The target is a DUF4222 domain-containing protein from Yersinia.

Target sequence: MTNPGSTTTNPIQLLDRYYNDKRGIRVHVIGYDSATGQVIFRRDDYEHDCSIPIRRFRKEYKAVV

Starting binder sequence: SKEEKKLARKILSKFEKIAKKENKDEPPNPYGPSPDVLEVLAKEVKKYAKSKSVKELKKIVRALKKNPSPSEFNIGPHLTSLFEKAIKEKEQ

The predicted pose of the binder on its target:
């Protein structure tokens, strides 16, 4: 049975997950854009979006348990 | 105003070049700068602001707020906040 992913105009997957960088600084991941491979996140105490490629994010950040 | 739009474009263009140089090996994206790029932008804004009066800096902030425009790295909101911080530091 196939479950089609019929949403063709939604380029960003909304997320609500927390990660720490290598220095232990908390970031809030709010989205992922699969078309560009960009992880979108906000730093603690900072209200503007930052972004890096998913391959770099996986190397530099760890999920908060 | 036309002068505010020119100022906003001038500031955005200057700092977008800096961001692009720092990010030269990665594609641009519309979401925002990396933390590395943001750190460089913060240093460059502080350097730029040293030679400017509070009045000039307030004109820049107003221009950026009233004339949002897309950029390769969506640095406009970041620049606005960085210039606001520079103003606060000078007004102390």
């Amino acid at each position: 049975m196939t479950n089609p992913g019929s949403t063709t105009t939604n380029p960003i997957q909304l997320l609500d997950r927390y990660y720490n960088d290598k220095r232990g600084i908390r970031v809030h991941v709010i989205g992922y854009d699969s078309a560009t491979g960009q992880v979108i996140f906000r730093r603690d105490d900072y209200e503007h979006d930052c972004s890096i490629p998913i391959r770099r994010f996986r190397k530099e950040y760890k999920a908060v348990v | 105003s036309k002068e505010e739009k020119k100022l906003a474009r001038k500031i955005l263009s200057k700092f977008e070049k800096i961001a692009k140089k720092e990010n030269k090996d990665e594609p641009p994206n519309p979401y925002g700068p990396s933390p590395d790029v943001l750190e460089v932008l913060a240093k460059e804004v502080k350097k730029y602001a040293k030679s400017k009066s509070v009045k000039e800096l307030k004109k820049i902030v107003r221009a950026l707020k009233k004339n949002p425009s897309p950029s390769e790295f969506n640095i406009g909101p970041h620049l606005t906040s960085l210039f606001e911080k520079a103003i606060k530091e000078k007004e102390q």

All structures and changes in binding described here are computed predictions, and none has been confirmed by measurement.

## Design 1: L82M

The starting binder is the first template, the best design so far against which a substitution is judged. Its Leu82, in helix 4, has no stable contact with the target. With L82M, predicted binding improves. Met82 grazes target Tyr46, while binder His78 loses its hydrogen bond and packing with that tyrosine. The flexible methionine may fit better beside the ring, although these contacts do not clearly explain the gain. L82M is carried forward.

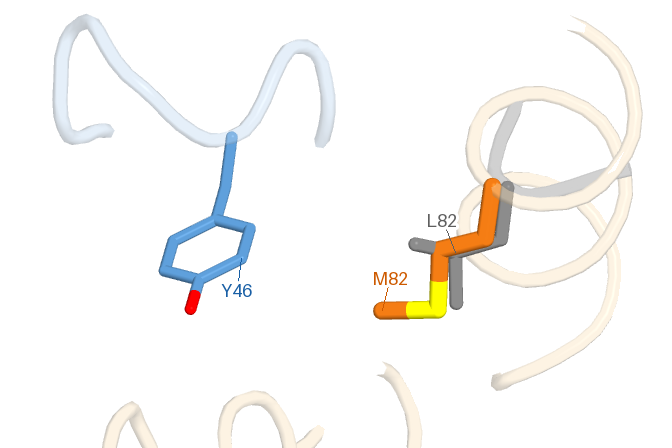
L82M beside target Tyr46, with the old side chain in gray, the new one in orange and the target residue in blue. The close-ups each come from a single predicted structure, whose polar contacts are dashed; the text goes by what most predictions agree on, which may be fewer bonds.

## Design 2: P35I

Binder Pro35, in helix 2, rests against target Phe41. The P35I variant's predicted grip on the target is far looser than the template's. No reliable bound arrangement emerges, possibly because the β-branched isoleucine fits poorly where the compact proline ring sat. Pro35 stays.

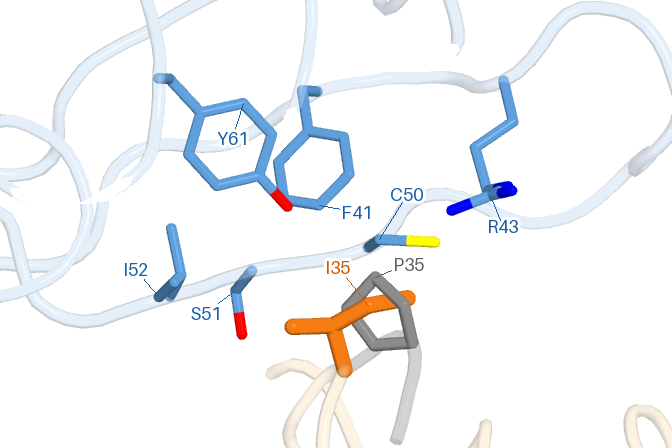
P35I among target Phe41, Arg43, Cys50 and Ile52.

## Design 3: G32N

Gly32, in a binder loop, lightly brushes target Asp49, Cys50 and Ser51. After G32N, modelled binding deteriorates sharply, and the substitution is dropped. The complex is too uncertain to assign contacts. The loop may pass too close to the target to admit a side chain, or may need backbone angles that favor glycine.

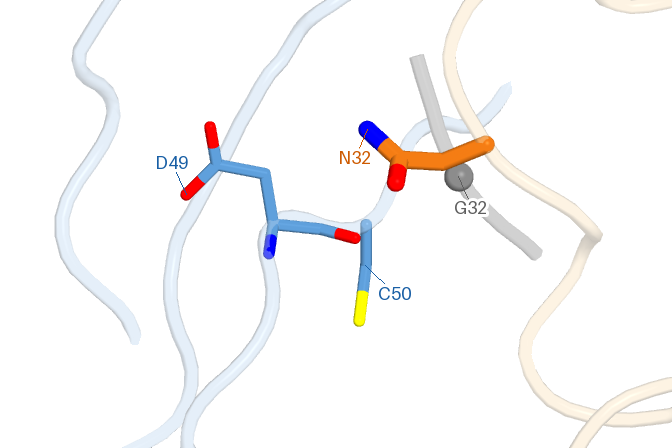
G32N next to target Asp49 and Cys50.

## Design 4: P33L

Binder Pro33 forms a main-chain hydrogen bond with the backbone of target Ser51. Introduced into the binder, P33L gives a predicted affinity that is severely compromised. The variant cannot be placed with confidence. Leucine offers the same carbonyl oxygen, so proline's contribution is probably to hold the loop in shape. The template is unchanged.

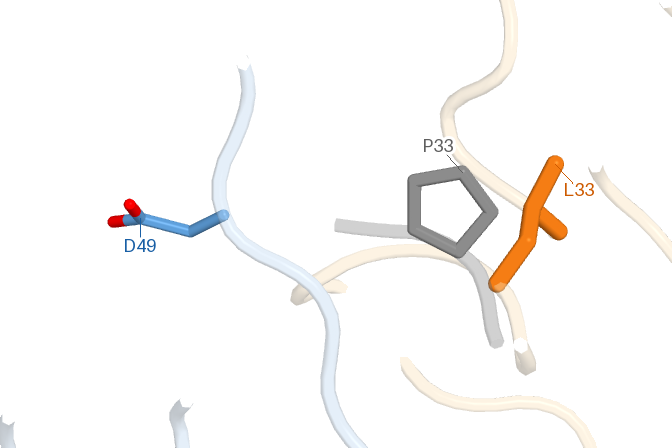
P33L near target Asp49.

## Design 5: E26N and P35I

In the template, loop residue Glu26 lies against target Pro53, and Pro35 against target Phe41. With E26N and P35I together, predicted binding suffers greatly, and neither is adopted. No dependable complex is obtained. Since P35I does the same alone, this design says little about Asn26.

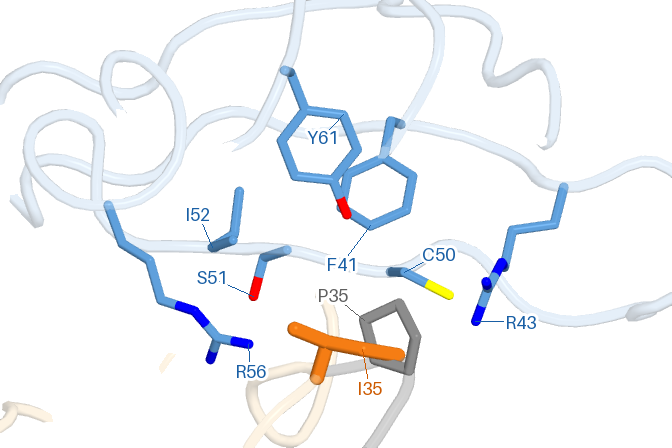
The P35I substitution of this pair, with target Phe41, Cys50, Ile52 and Arg56.

## Design 6: P35D and L38R

Both substitutions fall in binder helix 2, where Pro35 meets target Phe41 and Leu38 meets target Tyr46. The variant's computed grip is looser than before, so the template stands.

Asp35 still touches Phe41, forms a salt bridge with target Arg43 and takes over the backbone bond to target Ser51 from binder Pro33. Arg38 remains against Tyr46 but brings positive charge close to Arg43. Among other shifts, binder Tyr31 leaves target Ile12, and binder Pro77 loses its packing with target His48. Repulsion and rearrangement may outweigh the new interactions, but the effects of the two substitutions cannot be separated.

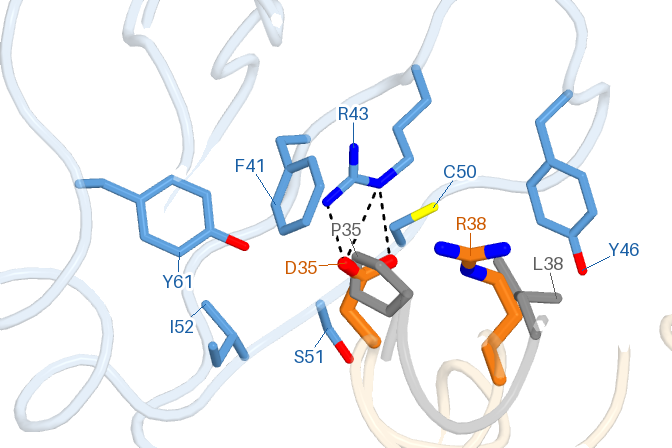
P35D and L38R with target Phe41, Arg43, Tyr46 and Ser51.

## Design 7: N29T

Binder Asn29 sits in a loop, against target Gln38. After N29T, predicted binding remains comparable. Thr29 only skims target Gln38 and Ser51, while binder Met82 settles against target Tyr46, so a small loss and a small gain may cancel. The template keeps Asn29.

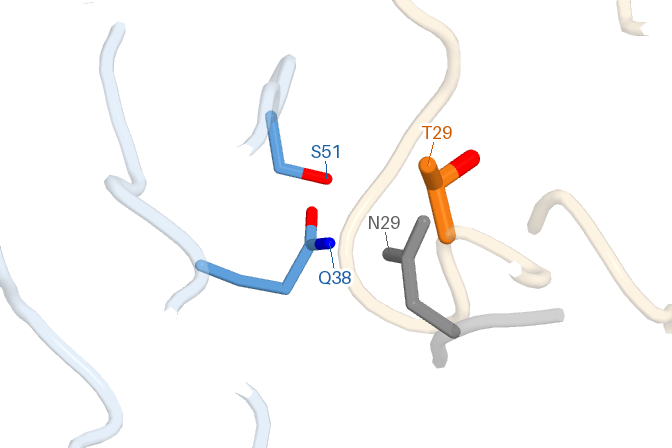
N29T beside target Gln38 and Ser51.

## Design 8: P77Q

Pro77, in binder helix 4, leans on target His48 and hydrogen-bonds to it through the backbone. P77Q gives an expected affinity that is greatly reduced, and it is set aside. No trustworthy binding mode is found. A flexible, polar glutamine probably reproduces neither the ring's packing surface nor its restraint on the backbone.

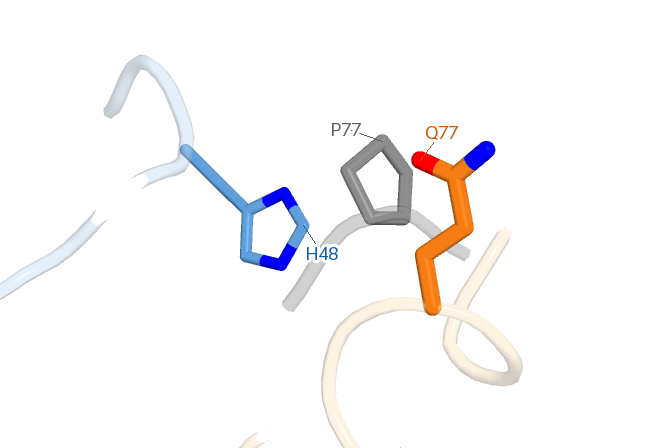
P77Q beside target His48.

## Design 9: E26K

This substitution reverses the charge of binder Glu26, which contacts target Pro53. With E26K, computed binding suffers heavily, and the template is retained. The binder's position becomes uncertain. Glu26 pairs with target Arg56 in the starting design, which suggests that a lysine here would be repelled.

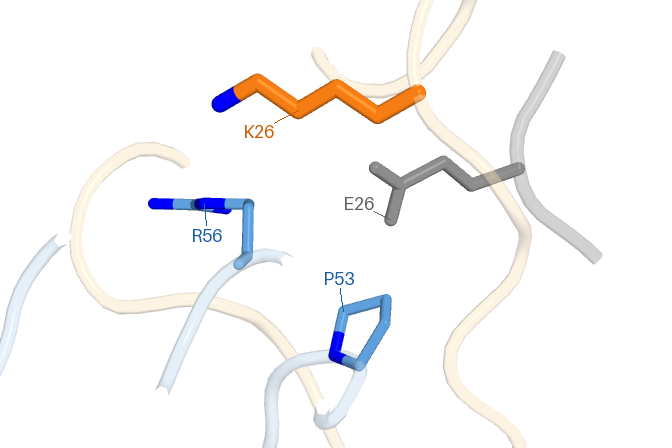
E26K superimposed on the template's bound position, with target Pro53 and Arg56.

## Design 10: H78W

Binder His78, in helix 4, packs against target His48 and hydrogen-bonds to the backbone of target Asp49. The H78W variant's modelled hold on the target is much weaker than before. Its contacts cannot be read reliably, but the larger indole is probably unable to make the same bond in the same space. His78 stays.

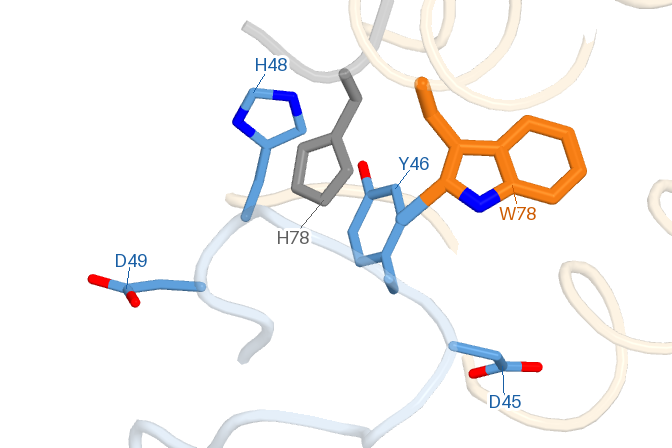
H78W with target Asp45, Tyr46, His48 and Asp49.

## Design 11: K20R

Lys20, in binder helix 1, makes no lasting contact with the target. After K20R, predicted binding improves. Arg20 makes no lasting contact either, so the interface does not explain the result, and any effect is presumably indirect. K20R joins L82M in the template.

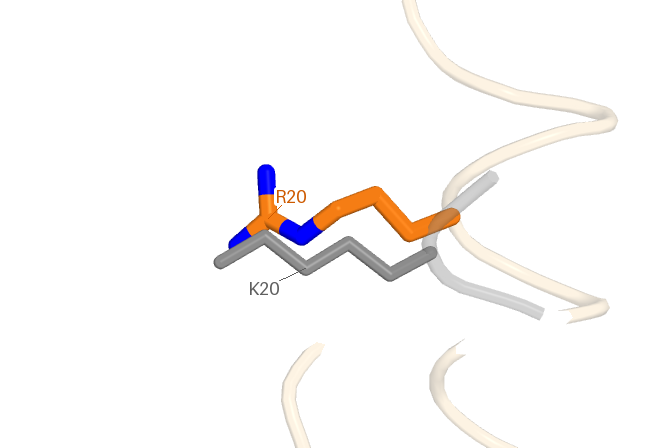
K20R, with no target residue near enough to be shown.

## Design 12: G32N and M82A

Binder Gly32 skirts target Asp49, Cys50 and Ser51, and Met82 now rests on target Tyr46. Introduced together, G32N and M82A give a far lower predicted affinity, and both are discarded. No well-defined complex results. G32N could account for this unaided, so the cost of shortening Met82 is unknown.

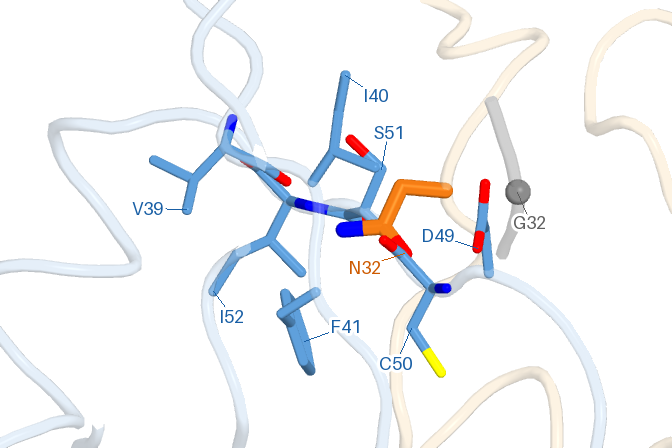
G32N overlaid on the template's bound position, with target Phe41, Asp49, Cys50 and Ser51.

## Design 13: P35I

Binder Pro35, the neighbor of target Phe41, is again replaced by isoleucine, now in the template containing Arg20. Predicted binding suffers severely. As before, the binder has no dependable placement, which points to a local problem that K20R does not relieve. Proline is kept.

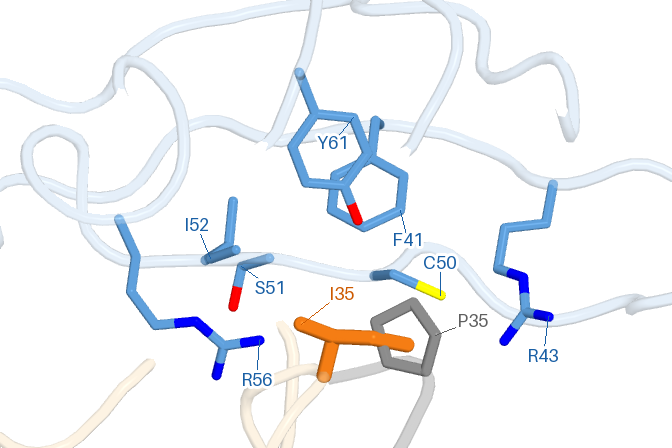
P35I with target Phe41, Arg43, Cys50 and Tyr61.

## Design 14: A19W

Ala19, in binder helix 1, has no persistent target contact. The A19W variant's expected grip is far looser, and it is not carried forward. Trp19 does not engage the target either, yet the interface shifts. Target Ser51 loses its backbone bond with binder Pro33 and bonds instead to Asn29 and Gly32, while binder Glu39 gains a salt bridge to target Arg23. The bulky ring may disturb the binder's own packing and thereby displace the loop.

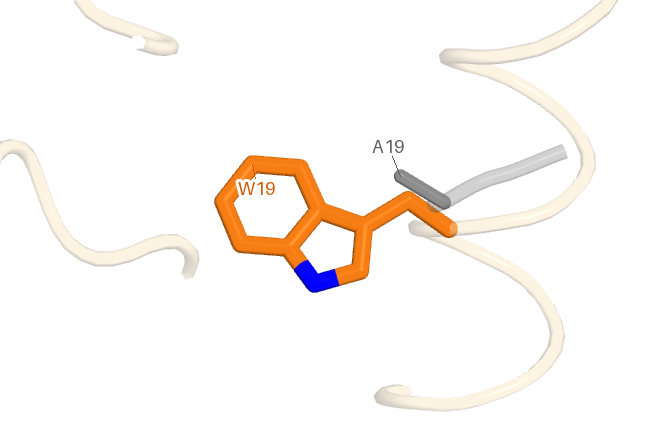
A19W, with no target residue within drawing distance.

## Design 15: L12Q and E26N

Binder Leu12, in helix 1, has no regular target partner, whereas Glu26 touches target Pro53 and, in this template, forms a salt bridge with target Arg56. After L12Q and E26N, modelled binding improves.

Gln12 remains outside the interface. Asn26 gives up the salt bridge but hydrogen-bonds to target Gln38 and the Ser51 backbone, and packs against Ile52 and Pro53. In addition, the backbone of binder Lys24 bonds to Arg56, binder Pro27 meets Pro53, and binder Pro35 reaches target Cys50. The shorter, neutral amide can both donate and accept hydrogen bonds, and plausibly lets the loop lie closer to the target strand. Neither substitution is tested alone, so the gain belongs to the pair, and both enter the template.

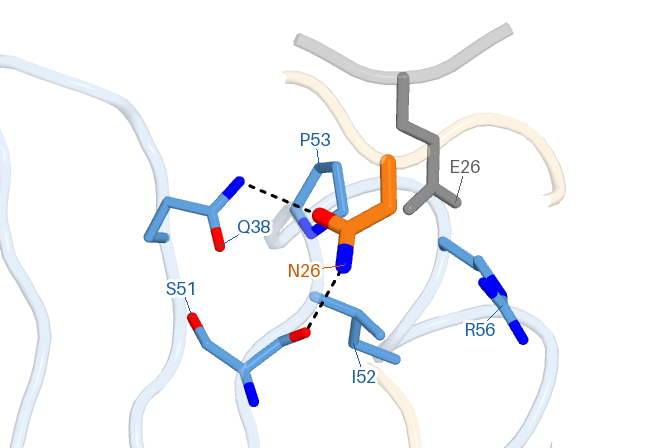
E26N among target Gln38, Ser51, Ile52, Pro53 and Arg56.

## Design 16: H78L

Binder His78 still lies against target His48 and bonds to the Asp49 backbone. H78L gives a computed affinity that is badly compromised, and the template is unchanged. No convincing complex is modelled. Leucine's side chain cannot hydrogen-bond, and together with H78W this suggests that the site depends on both the size and the polarity of histidine.

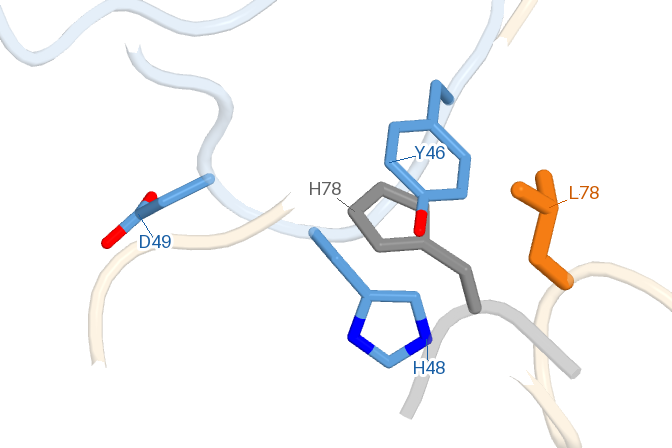
H78L with target Tyr46, His48 and Asp49.

## Design 17: D25L and N29Y

In the binder loop, Asp25 makes glancing contact with target Pro53, and Asn29 rests on target Gln38. With D25L and N29Y, predicted binding suffers greatly, and neither is retained. The bound geometry is unresolved. Position 29 tolerates the small threonine, so tyrosine may be too large, although the hydrophobic Leu25 could equally be responsible.

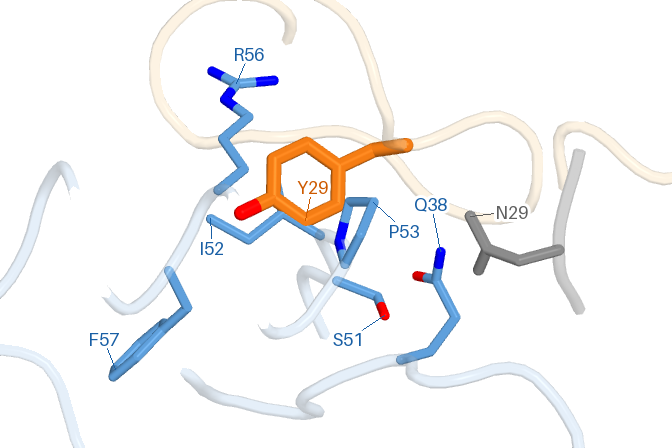
N29Y placed on the template's bound position, with target Gln38, Ser51, Ile52 and Pro53.

## Design 18: P77H

Histidine replaces binder Pro77, which engages target His48 through packing and a backbone hydrogen bond. The P77H variant's predicted grip is much looser than before, so Pro77 remains. As with glutamine, the binder cannot be positioned reliably, which strengthens the inference that proline's compact, rigid shape matters here.

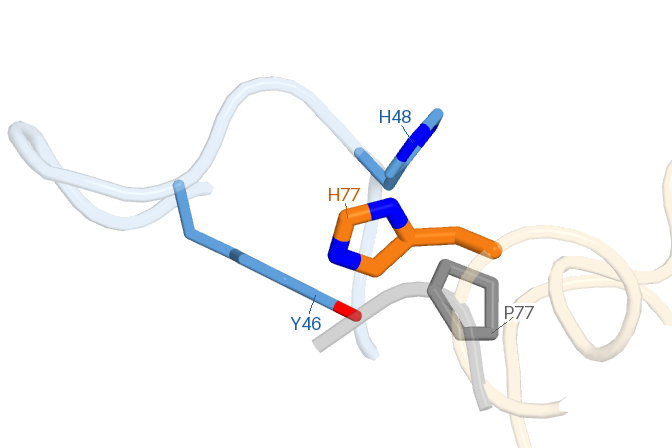
P77H near target Tyr46 and His48.

## Design 19: K24P and P27E

In the binder loop, the Lys24 backbone bonds to target Arg56, and Pro27 lies against target Pro53. After K24P and P27E, computed binding deteriorates steeply, and the pair is rejected. Neither new residue keeps a stable target contact, and binder Asn26 loses its hydrogen bonds to target Gln38 and Ser51 along with its packing against Pro53. Adding one proline while removing another probably reshapes the loop between them, though the share of each is unknown.

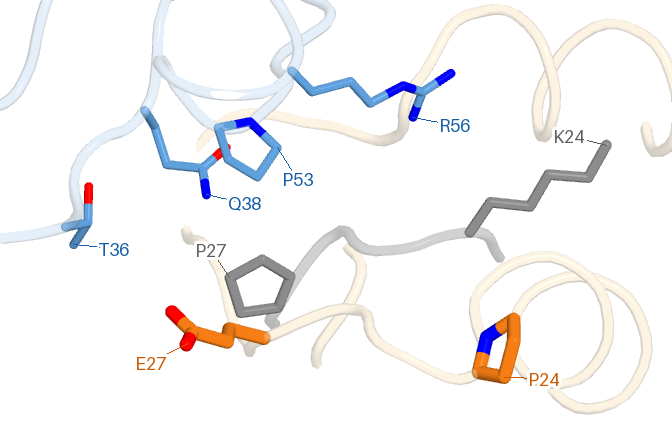
K24P and P27E with target Thr36, Gln38, Pro53 and Arg56.

## The final design and the target's preferences

The best binder overall is design 15, which carries L12Q, K20R, E26N and L82M. It is predicted to bind far better than the starting design, and its interface is modelled with confidence.

Final binder sequence: SKEEKKLARKIQSKFEKIARKENKDNPPNPYGPSPDVLEVLAKEVKKYAKSKSVKELKKIVRALKKNPSPSEFNIGPHLTSMFEKAIKEKEQ

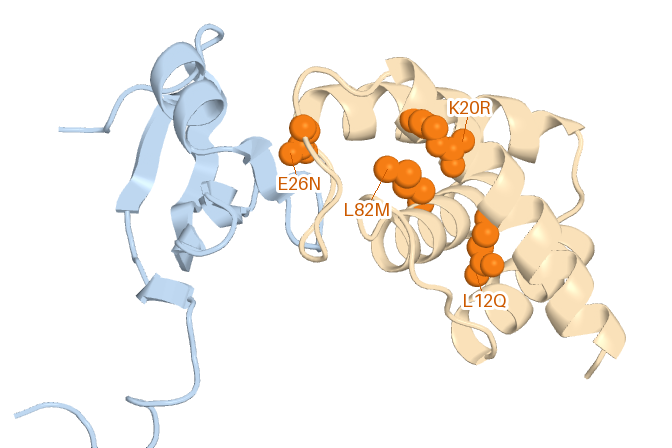
The final complex, with the target in pale blue, the binder in pale orange and the side chains that differ from the start as orange spheres.

The predictions favor a binder that lays a precisely shaped loop along the target strand from Cys50 to Pro53. A small neutral amide at binder position 26, adopted together with Gln12, bonds to target Gln38 and Ser51, and is flanked by the Lys24 backbone on target Arg56 and Pro27 on target Pro53. Position 29 accepts a small polar residue, either asparagine or threonine. Glycine is preferred at 32, proline at 33 for the backbone bond to Ser51, and proline at 35 against target Phe41 and Cys50. Binder Tyr31 lies across target Ile12, Gln38 and Ile40 and bonds to Asp33, while binder Asp36 pairs with target Arg56, and binder Glu39 with target Arg23 and Arg43. These aromatic and acidic positions are never varied, so their importance is inferred from contacts alone.

Around target Tyr46 to Asp49, the models favor binder Pro77 and His78 against His48, supported by hydrogen bonds from the untested Ser81, and the nonpolar Leu38 and Met82 against Tyr46. Away from the interface, they prefer arginine to lysine at position 20 and alanine to tryptophan at 19. On this evidence, a design is expected to fare best if it avoids positive charge near target Arg43 and Arg56, added bulk in the contact loop, and replacement of His78 or the interface prolines.